Client: My target is a bacterial peptidyl-prolyl cis-trans isomerase: MKRLSLLMCASSLALASVAAQAAAPASSETLPSGVVVQTLTKGTGPSPKASDTVKVHYRGTLTDGKEFDSSYKRGQPISFPLNRVIPCWTEGVQKMQVGGKAKLTCPAATAYGERGVPGTIPPNATLNFEVELLGIGG

The starting design is an 80-residue minibinder: DNETEKIIIEIFAESNTPEELLEKLKKNPKAKEFYEFIKKVMKNKKAKEYLKKMIEAIKEFGGYFGYFITVKYLKKIAAQ

Folding the sequences together gives this model.
């Protein structure tokens, strides 16, 4: 009878759901540029395109954890044209969905390169960003 | 506010030198406070050189993060 087979399928689904949530760190994607997009909270809305303006909260840190910028400290989210930011963001935020949160790992070539930012970001620094994608279009 | 910051960032992105930046800021009444700040920066040789480097970086990497970081650092130099 098909009913007994459905019970076995339900048991398999239950195990898969628990194992996937417990065993999986946030999903992670390495882009061709070397940018790593680690999804922390999967959003339910659309993903932005490079031509979109995105509304975000974010925190930027060096690899040692030192914070160099934060919209949270400014007390409000900010909107960026996604094609007017560092390449790491242009590429990485397109992988997010509205309502989501991700960690971006930005190799120096996708951020500030050998130049760095005097007084703030050393030369050849890999940057970490924690990004909340709040909306598209400002 | 966010709209004033957007205007200033676009002026930053359209400028090639600190002098050009200052002239464009002067023409926009919404940028008046930032214009006065940059006038002070232009009087400080070290701050002016930093601003020149950051204008180049902003054009290469996009203006939004570079703007916030630049303003923060220039305020520290100008407070000396």
């Amino acid at each position: 009878m098909k009913r007994l087979s459905l019970l076995m399928c339900a048991s398999s689904l239950a195990l898969a759901s628990v194992a996937a949530q417990a065993a999986a760190p946030a999903s992670s994607e390495t882009l061709p540029s070397g940018v790593v997009v680690q999804t922390l909270t999967k959003g339910t809305g659309p993903s932005p395109k490079a031509s979109d303006t995105v509304k975000v909260h974010y925190r930027g840190t060096l690899t040692d954890g030192k914070e160099f910028d934060s919209s949270y400290k400014r007390g409000q989210p900010i909107s960026f044209p996604l094609n007017r930011v560092i390449p790491c963001w242009t590429e990485g935020v397109q992988k997010m969905q509205v309502g989501g949160k991700a960690k971006l790992t930005c190799p120096a070539a996708t951020a500030y390169g050998e130049r760095g930012v005097p007084g703030t970001i050393p030369p050849n620094a890999t940057l970490n960003f924690e990004v909340e994608l709040l909306g598209i279009g400002g | 506010d966010n709209e004033t910051e957007k205007i200033i960032i676009e002026i930053f992105a359209e400028s090639n030198t600190p002098e050009e930046l200052l002239e464009k800021l002067k023409k926009n009444p919404k940028a008046k406070e930032f214009y006065e700040f940059i006038k002070k920066v232009m009087k400080n040789k070290k701050a002016k050189e930093y601003l020149k480097k950051m204008i180049e970086a902003i054009k290469e990497f996009g203006g939004y993060f570079g703007y916030f970081i630049t303003v923060k650092y220039l305020k520290k130099i100008a407070a000396q």

How does it sit on the target?

Consultant: Every structure and change in binding here is a prediction, not a measurement. A binder loop lies at the centre of the interface. Its F65 rests among target Y58, F80, V85, I86, W89 and F129, Y64 lies against target F80, P81 and R84, and G63 forms a backbone hydrogen bond with target R84.

Before the loop, helix 4 sets F61 against target A111 and Y112, pairs E56 and E60 with target R115, and brings Y50 and M54 to target P118 and V117. After it, helix 5 places G66 by target Y112, F68 on target R74 and I78, I69 on target V117 and T120, and Y73 on target G119.

Client: What does N2H do, near the binder's N-terminus?

Consultant: N2H is predicted to be harmless, but no gain. N2 only grazes target Q76, I78 and S79, and histidine finds no lasting contact, so little seems to be at stake in this pose. The start remains the working design.

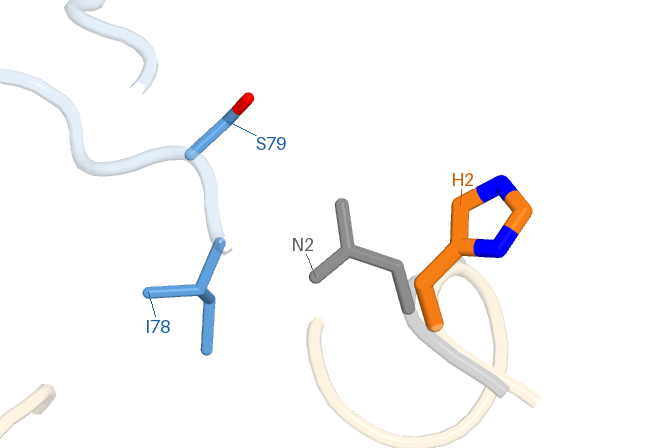
N2H beside target I78 and S79, with the old side chain gray, the new one orange and target residues blue. Here and below, any dashes link polar atoms that lie close in one sampled model; a bond that most other predictions lack is treated as absent in the text.

Client: And F65I, in the central loop?

Consultant: Predicted affinity is about unchanged with F65I. Of the phenylalanine's hydrophobic partners, the smaller isoleucine keeps only target W89. The contacts don't explain why that costs so little. The edit is not carried forward.

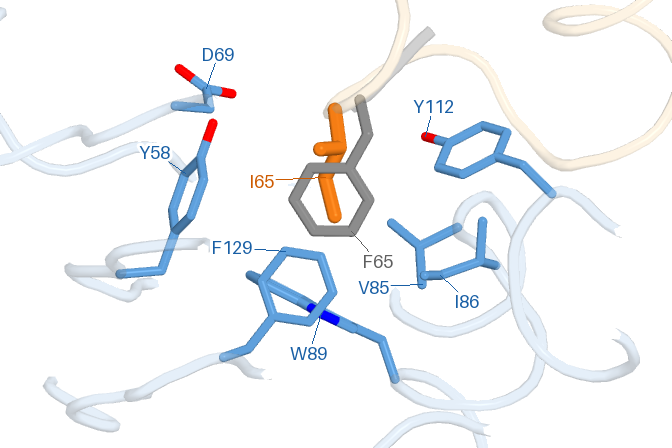
F65I among target Y58, V85, I86, W89 and F129.

Client: What about G66T, at the start of helix 5?

Consultant: G66T is expected to enhance affinity greatly. Glycine offers target Y112 only a backbone hydrogen bond. Threonine keeps it, adds a side-chain hydrogen bond and packs against the tyrosine, so having both a hydroxyl and a methyl probably suits this spot.

Elsewhere, binder N2 gains a hydrogen bond to the backbone of target S79, and binder I69 reaches target D69 and I121, while M54 leaves target V117 and F65 leaves target F129. This variant becomes the working design.

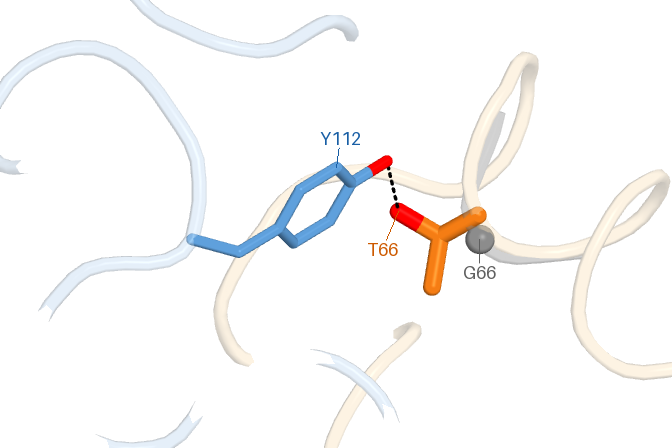
G66T next to target Y112.

Client: How does I69Y fare, a turn along that helix?

Consultant: I69Y is predicted to be very damaging. Isoleucine nestles among target F68, D69, Y112, V117 and I121. Tyrosine keeps most of these and even hydrogen-bonds to target D69, but binder T66 loses its packing against target Y112, and binder F68 parts from target R74. The larger ring seems to push its neighbours out of place, so I69 stays.

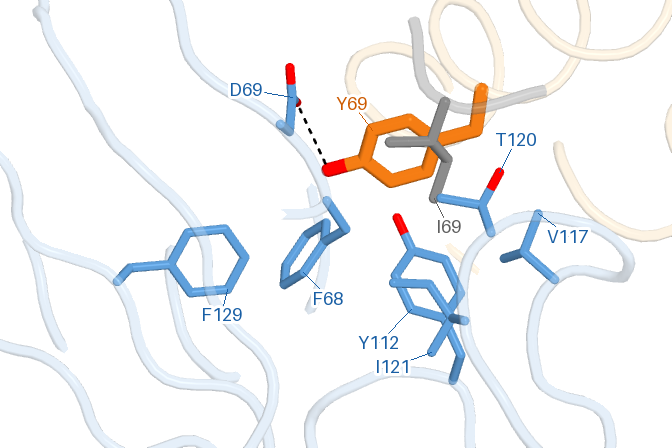
I69Y among target F68, D69, Y112, V117, T120 and I121.

Client: What happens with D1L, at the tip of the chain?

Consultant: Predicted affinity falls sharply with D1L. Aspartate only brushes target Q76, whereas leucine settles on target I78. Binder N2 then loses its hold on target I78 and S79, and binder K6 also comes off target S79. Leucine may be displacing a more useful arrangement, and the working design keeps D1.

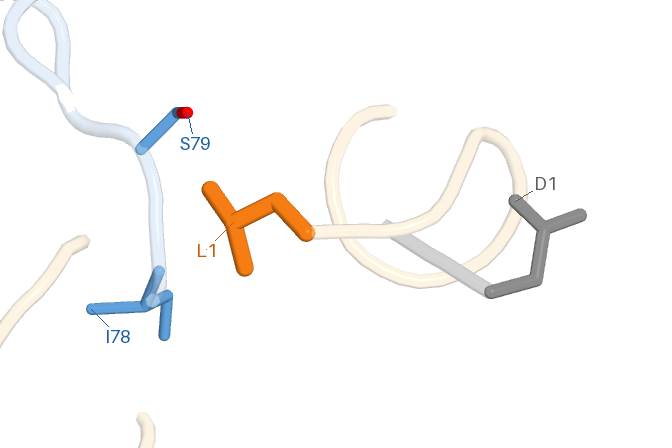
D1L near target I78 and S79, with the old binder laid onto the new pose.

Client: What does F65I do now that T66 is present?

Consultant: In this setting F65I is predicted to be helpful. Isoleucine holds target Y58, V85 and W89 while giving up target F80 and I86. The backbone hydrogen bond from T66 to target Y112 also goes, as does the contact of I69 with target I121.

Those losses don't account for a gain, but isoleucine has more partners than it had beside glycine, so T66 may help seat it. The working design now carries G66T and F65I.

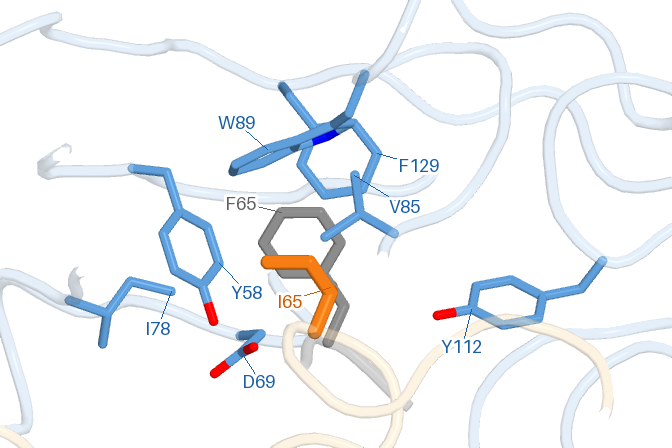
F65I in the T66 background, among target Y58, I78, V85, W89 and Y112.

Client: And F68R, on the binder's helix 5?

Consultant: The F68R variant is predicted to bind worse. Arginine lies against target R74 and I78, as phenylalanine does, but brings a positive charge close to that of target R74. Repulsion plausibly adds to the cost of losing the ring, and the edit is left out.

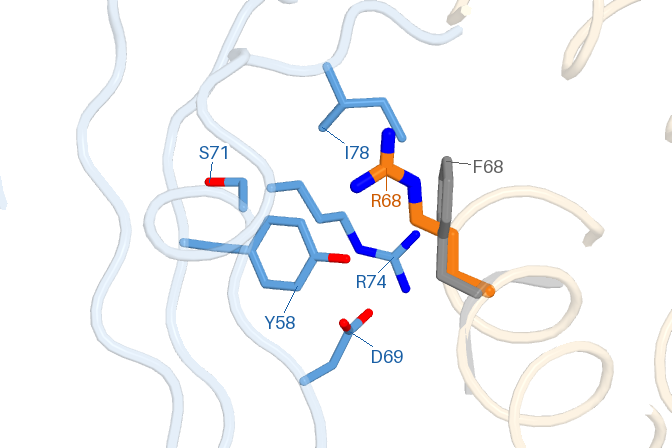
Binder F68R near target Y58, D69, R74 and I78.

Client: What about A57I, in helix 4?

Consultant: A57I is predicted to be tolerated, with no clear benefit. Alanine scarcely reaches target R115, while isoleucine packs against target R115 and P118. Binder M54 also picks up target V117, and F61 picks up target I86 and A111. Why the added contact brings no gain is unclear. The working design is unchanged.

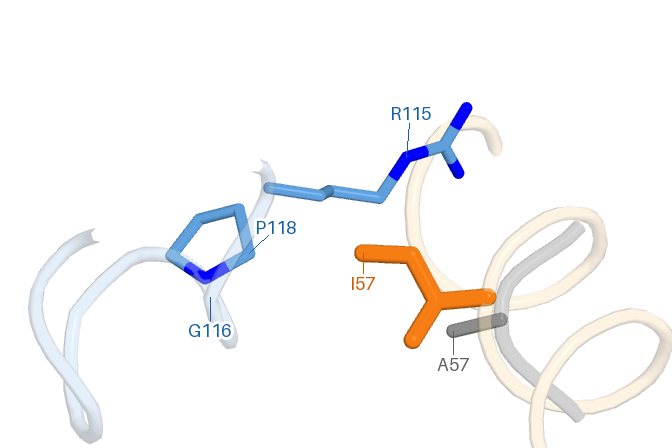
A57I beside target R115, G116 and P118.

Client: And F61Y, in the same helix?

Consultant: F61Y leaves predicted affinity about level. Phenylalanine touches target Y112 and R115. Tyrosine keeps the former and trades the latter for packing and a backbone hydrogen bond with target I86. Either ring appears to serve, and F61 is retained.

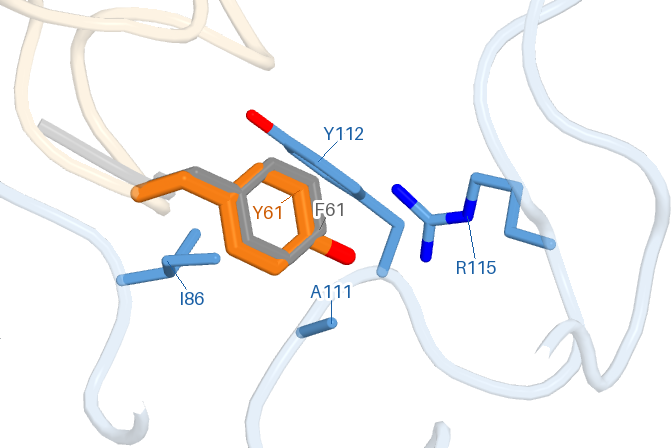
F61Y among target I86, A111, Y112 and R115.

Client: What does removing a helix 5 side chain with I69G do?

Consultant: I69G is expected to reduce affinity severely. Isoleucine spans target F68, D69, Y112, V117 and T120. The glycine variant cannot be placed reliably on the target, so its contacts are unknown. Glycine would presumably leave that patch uncovered and may loosen the helix. Isoleucine stays.

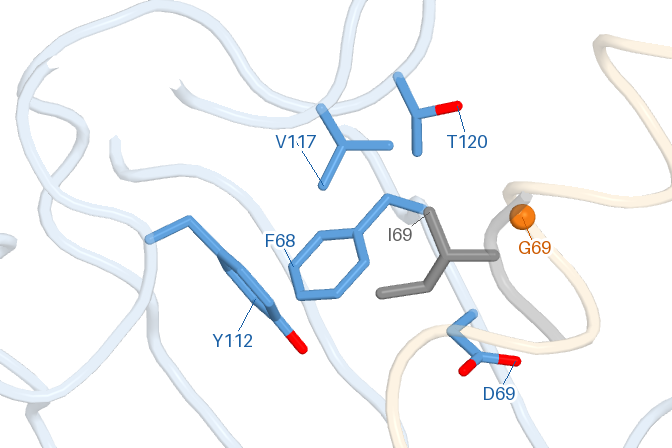
I69G with target F68, D69, Y112, V117 and T120.

Client: How about Y73K, further along helix 5?

Consultant: Y73K is predicted to be harmful and is not kept. Both side chains rest on target G119, so the contacts alone don't separate them. A flat ring may cover the exposed backbone of a glycine better than a flexible, charged lysine can.

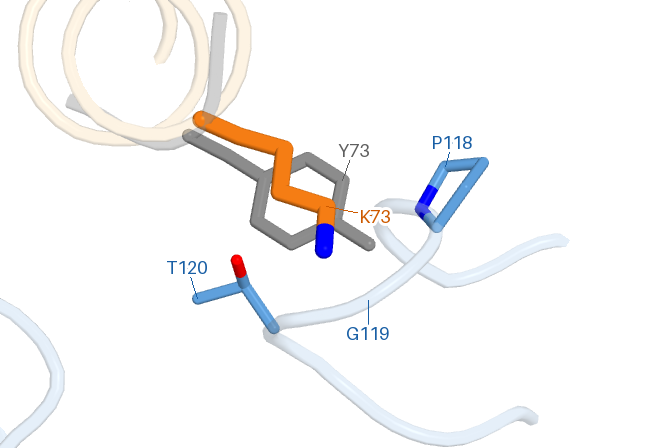
Y73K beside target P118, G119 and T120.

Client: Back at binder position 68, what does F68N do?

Consultant: Predicted affinity falls with F68N. Asparagine still meets target R74 but no longer reaches target I78. Binder N2 loses target I78 too, and D1 loses a backbone hydrogen bond to target Q76. Taken with F68R, this suggests that the site prefers a large, uncharged, nonpolar face, so phenylalanine remains.

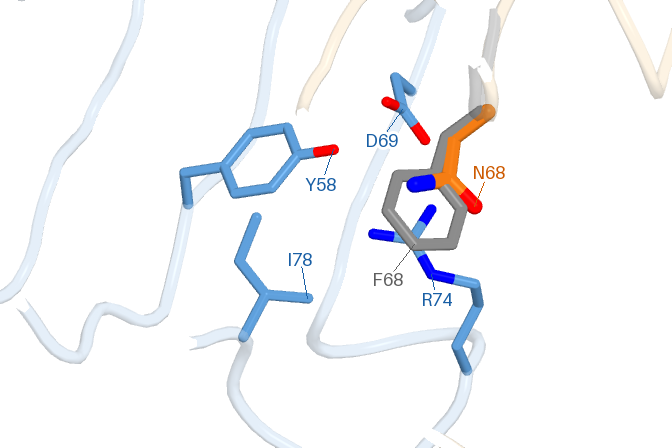
Binder F68N near target Y58, D69, R74 and I78.

Client: And I69R, next door?

Consultant: With I69R the design is predicted to bind far worse. Arginine hydrogen-bonds to the backbone of target F68 and touches target F68 and T120, but abandons target D69, Y112 and V117. The backbone bonds from G63 to target R84 and from D1 to target Q76 vanish as well. Tyrosine, glycine and arginine together point to a need for a compact hydrophobic side chain, and I69 is kept.

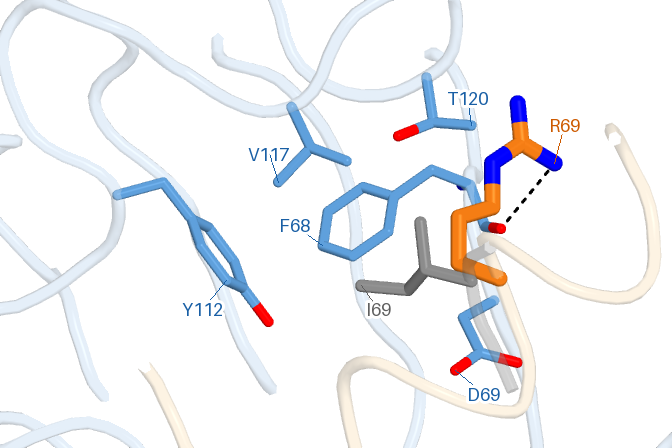
I69R among target F68, D69, Y112, V117 and T120.

Client: What comes of Y50I, in helix 4?

Consultant: Y50I is expected to reduce affinity. Tyrosine lies against target P118 and hydrogen-bonds to its backbone, whereas the shorter isoleucine makes no stable contact. Binder Y73 picks up target P118, apparently without making up the loss, and D1 lets go of target Q76. Aromatic rings generally pair well with proline, and Y50 stays.

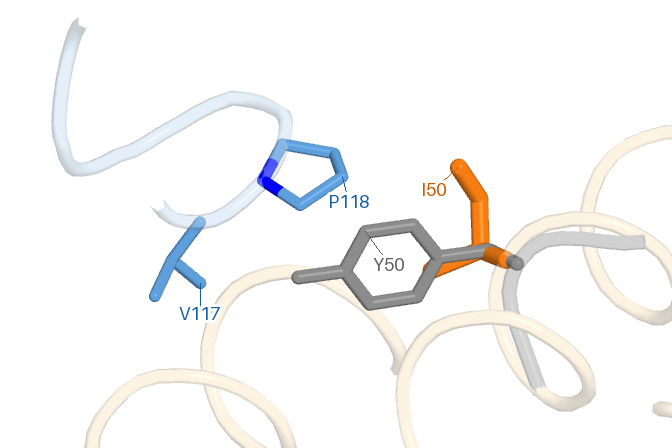
Y50I beside target V117 and P118.

Client: What about A13E, over in helix 1?

Consultant: A13E is predicted to be damaging. Alanine hardly meets target R84, and glutamate forms a salt bridge with it. However, binder E10 loses its own bridge to that arginine, while D1 loses its bond to target Q76 and K6 comes off target S79. The new pair seems merely to replace an existing one at a cost elsewhere, so it is set aside.

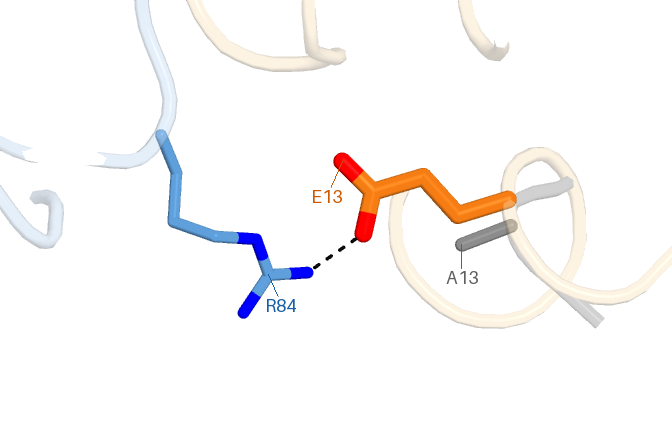
A13E next to target R84.

Client: And N2Q, in the N-terminal loop?

Consultant: The N2Q variant is predicted to bind worse. In the working design, N2 sits on target I78 and hydrogen-bonds to the backbone of target S79. The longer glutamine bonds to the backbone of target P77 instead, and D1 loses its bond to target Q76, although F61 gains target I86. N2 is only loosely engaged in the starting design, which may be why histidine makes no difference there. Asparagine is retained.

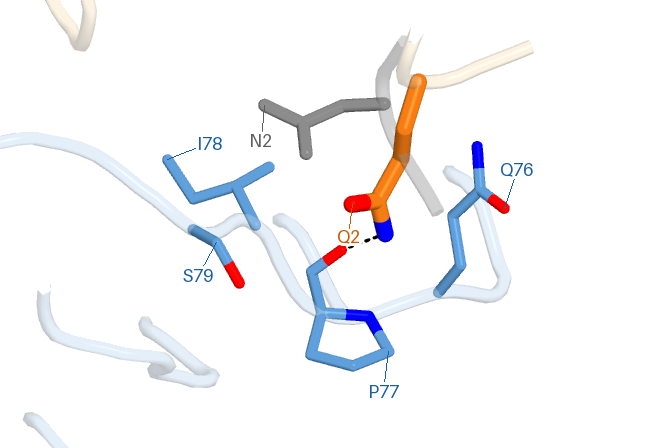
N2Q along target Q76, P77, I78 and S79.

Client: What does A57L do in helix 4?

Consultant: Predicted affinity rises with A57L. Where alanine just skims target R115, leucine packs against target R115 and V117, and binder F61 gains target I86. That last contact also appears with A57I, so it is unlikely to be the whole reason. Leucine branches further from the backbone than isoleucine, which may let it reach target V117 and generally suits a helix better. The edit joins the working design.

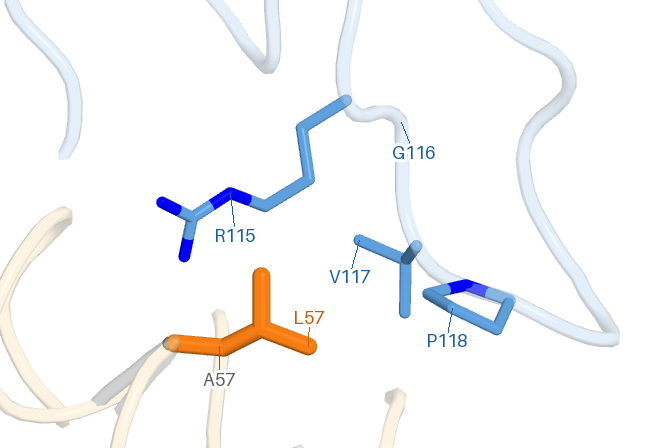
A57L beside target R115, G116, V117 and P118.

Client: Which design comes out best overall?

Consultant: The one combining A57L, F65I and G66T, which has a confidently modelled interface and is predicted to bind far better than the start: DNETEKIIIEIFAESNTPEELLEKLKKNPKAKEFYEFIKKVMKNKKAKEYLKKMIELIKEFGGYITYFITVKYLKKIAAQ

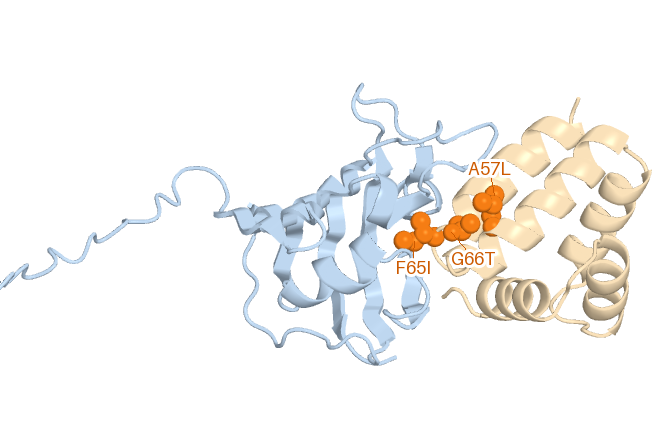
The final complex, with the target pale blue, the binder pale orange and the side chains of L57, I65 and T66 as orange spheres.

Client: So what does this target want from a binder?

Consultant: The predictions favor closely fitted side chains around target Y112: threonine at binder position 66, to pack and hydrogen-bond, and compact, hydrophobic isoleucine at 69. With T66 present, they favor isoleucine at 65 against target V85 and W89, and leucine at 57 against target R115 and V117.

Around that core they favor aromatic rings, with binder Y50 on target P118, Y73 on target G119, F68 on target R74 and I78, and either phenylalanine or tyrosine at 61. The best model also keeps the hydrogen bonds of binder D1, N2 and G63, and salt bridges from E10 to target R84 and from E60 to target R115.

They disfavor enlarging, charging or removing the side chain at binder position 69, placing a positive or small polar residue at 68, and adding a peripheral contact that displaces those already there.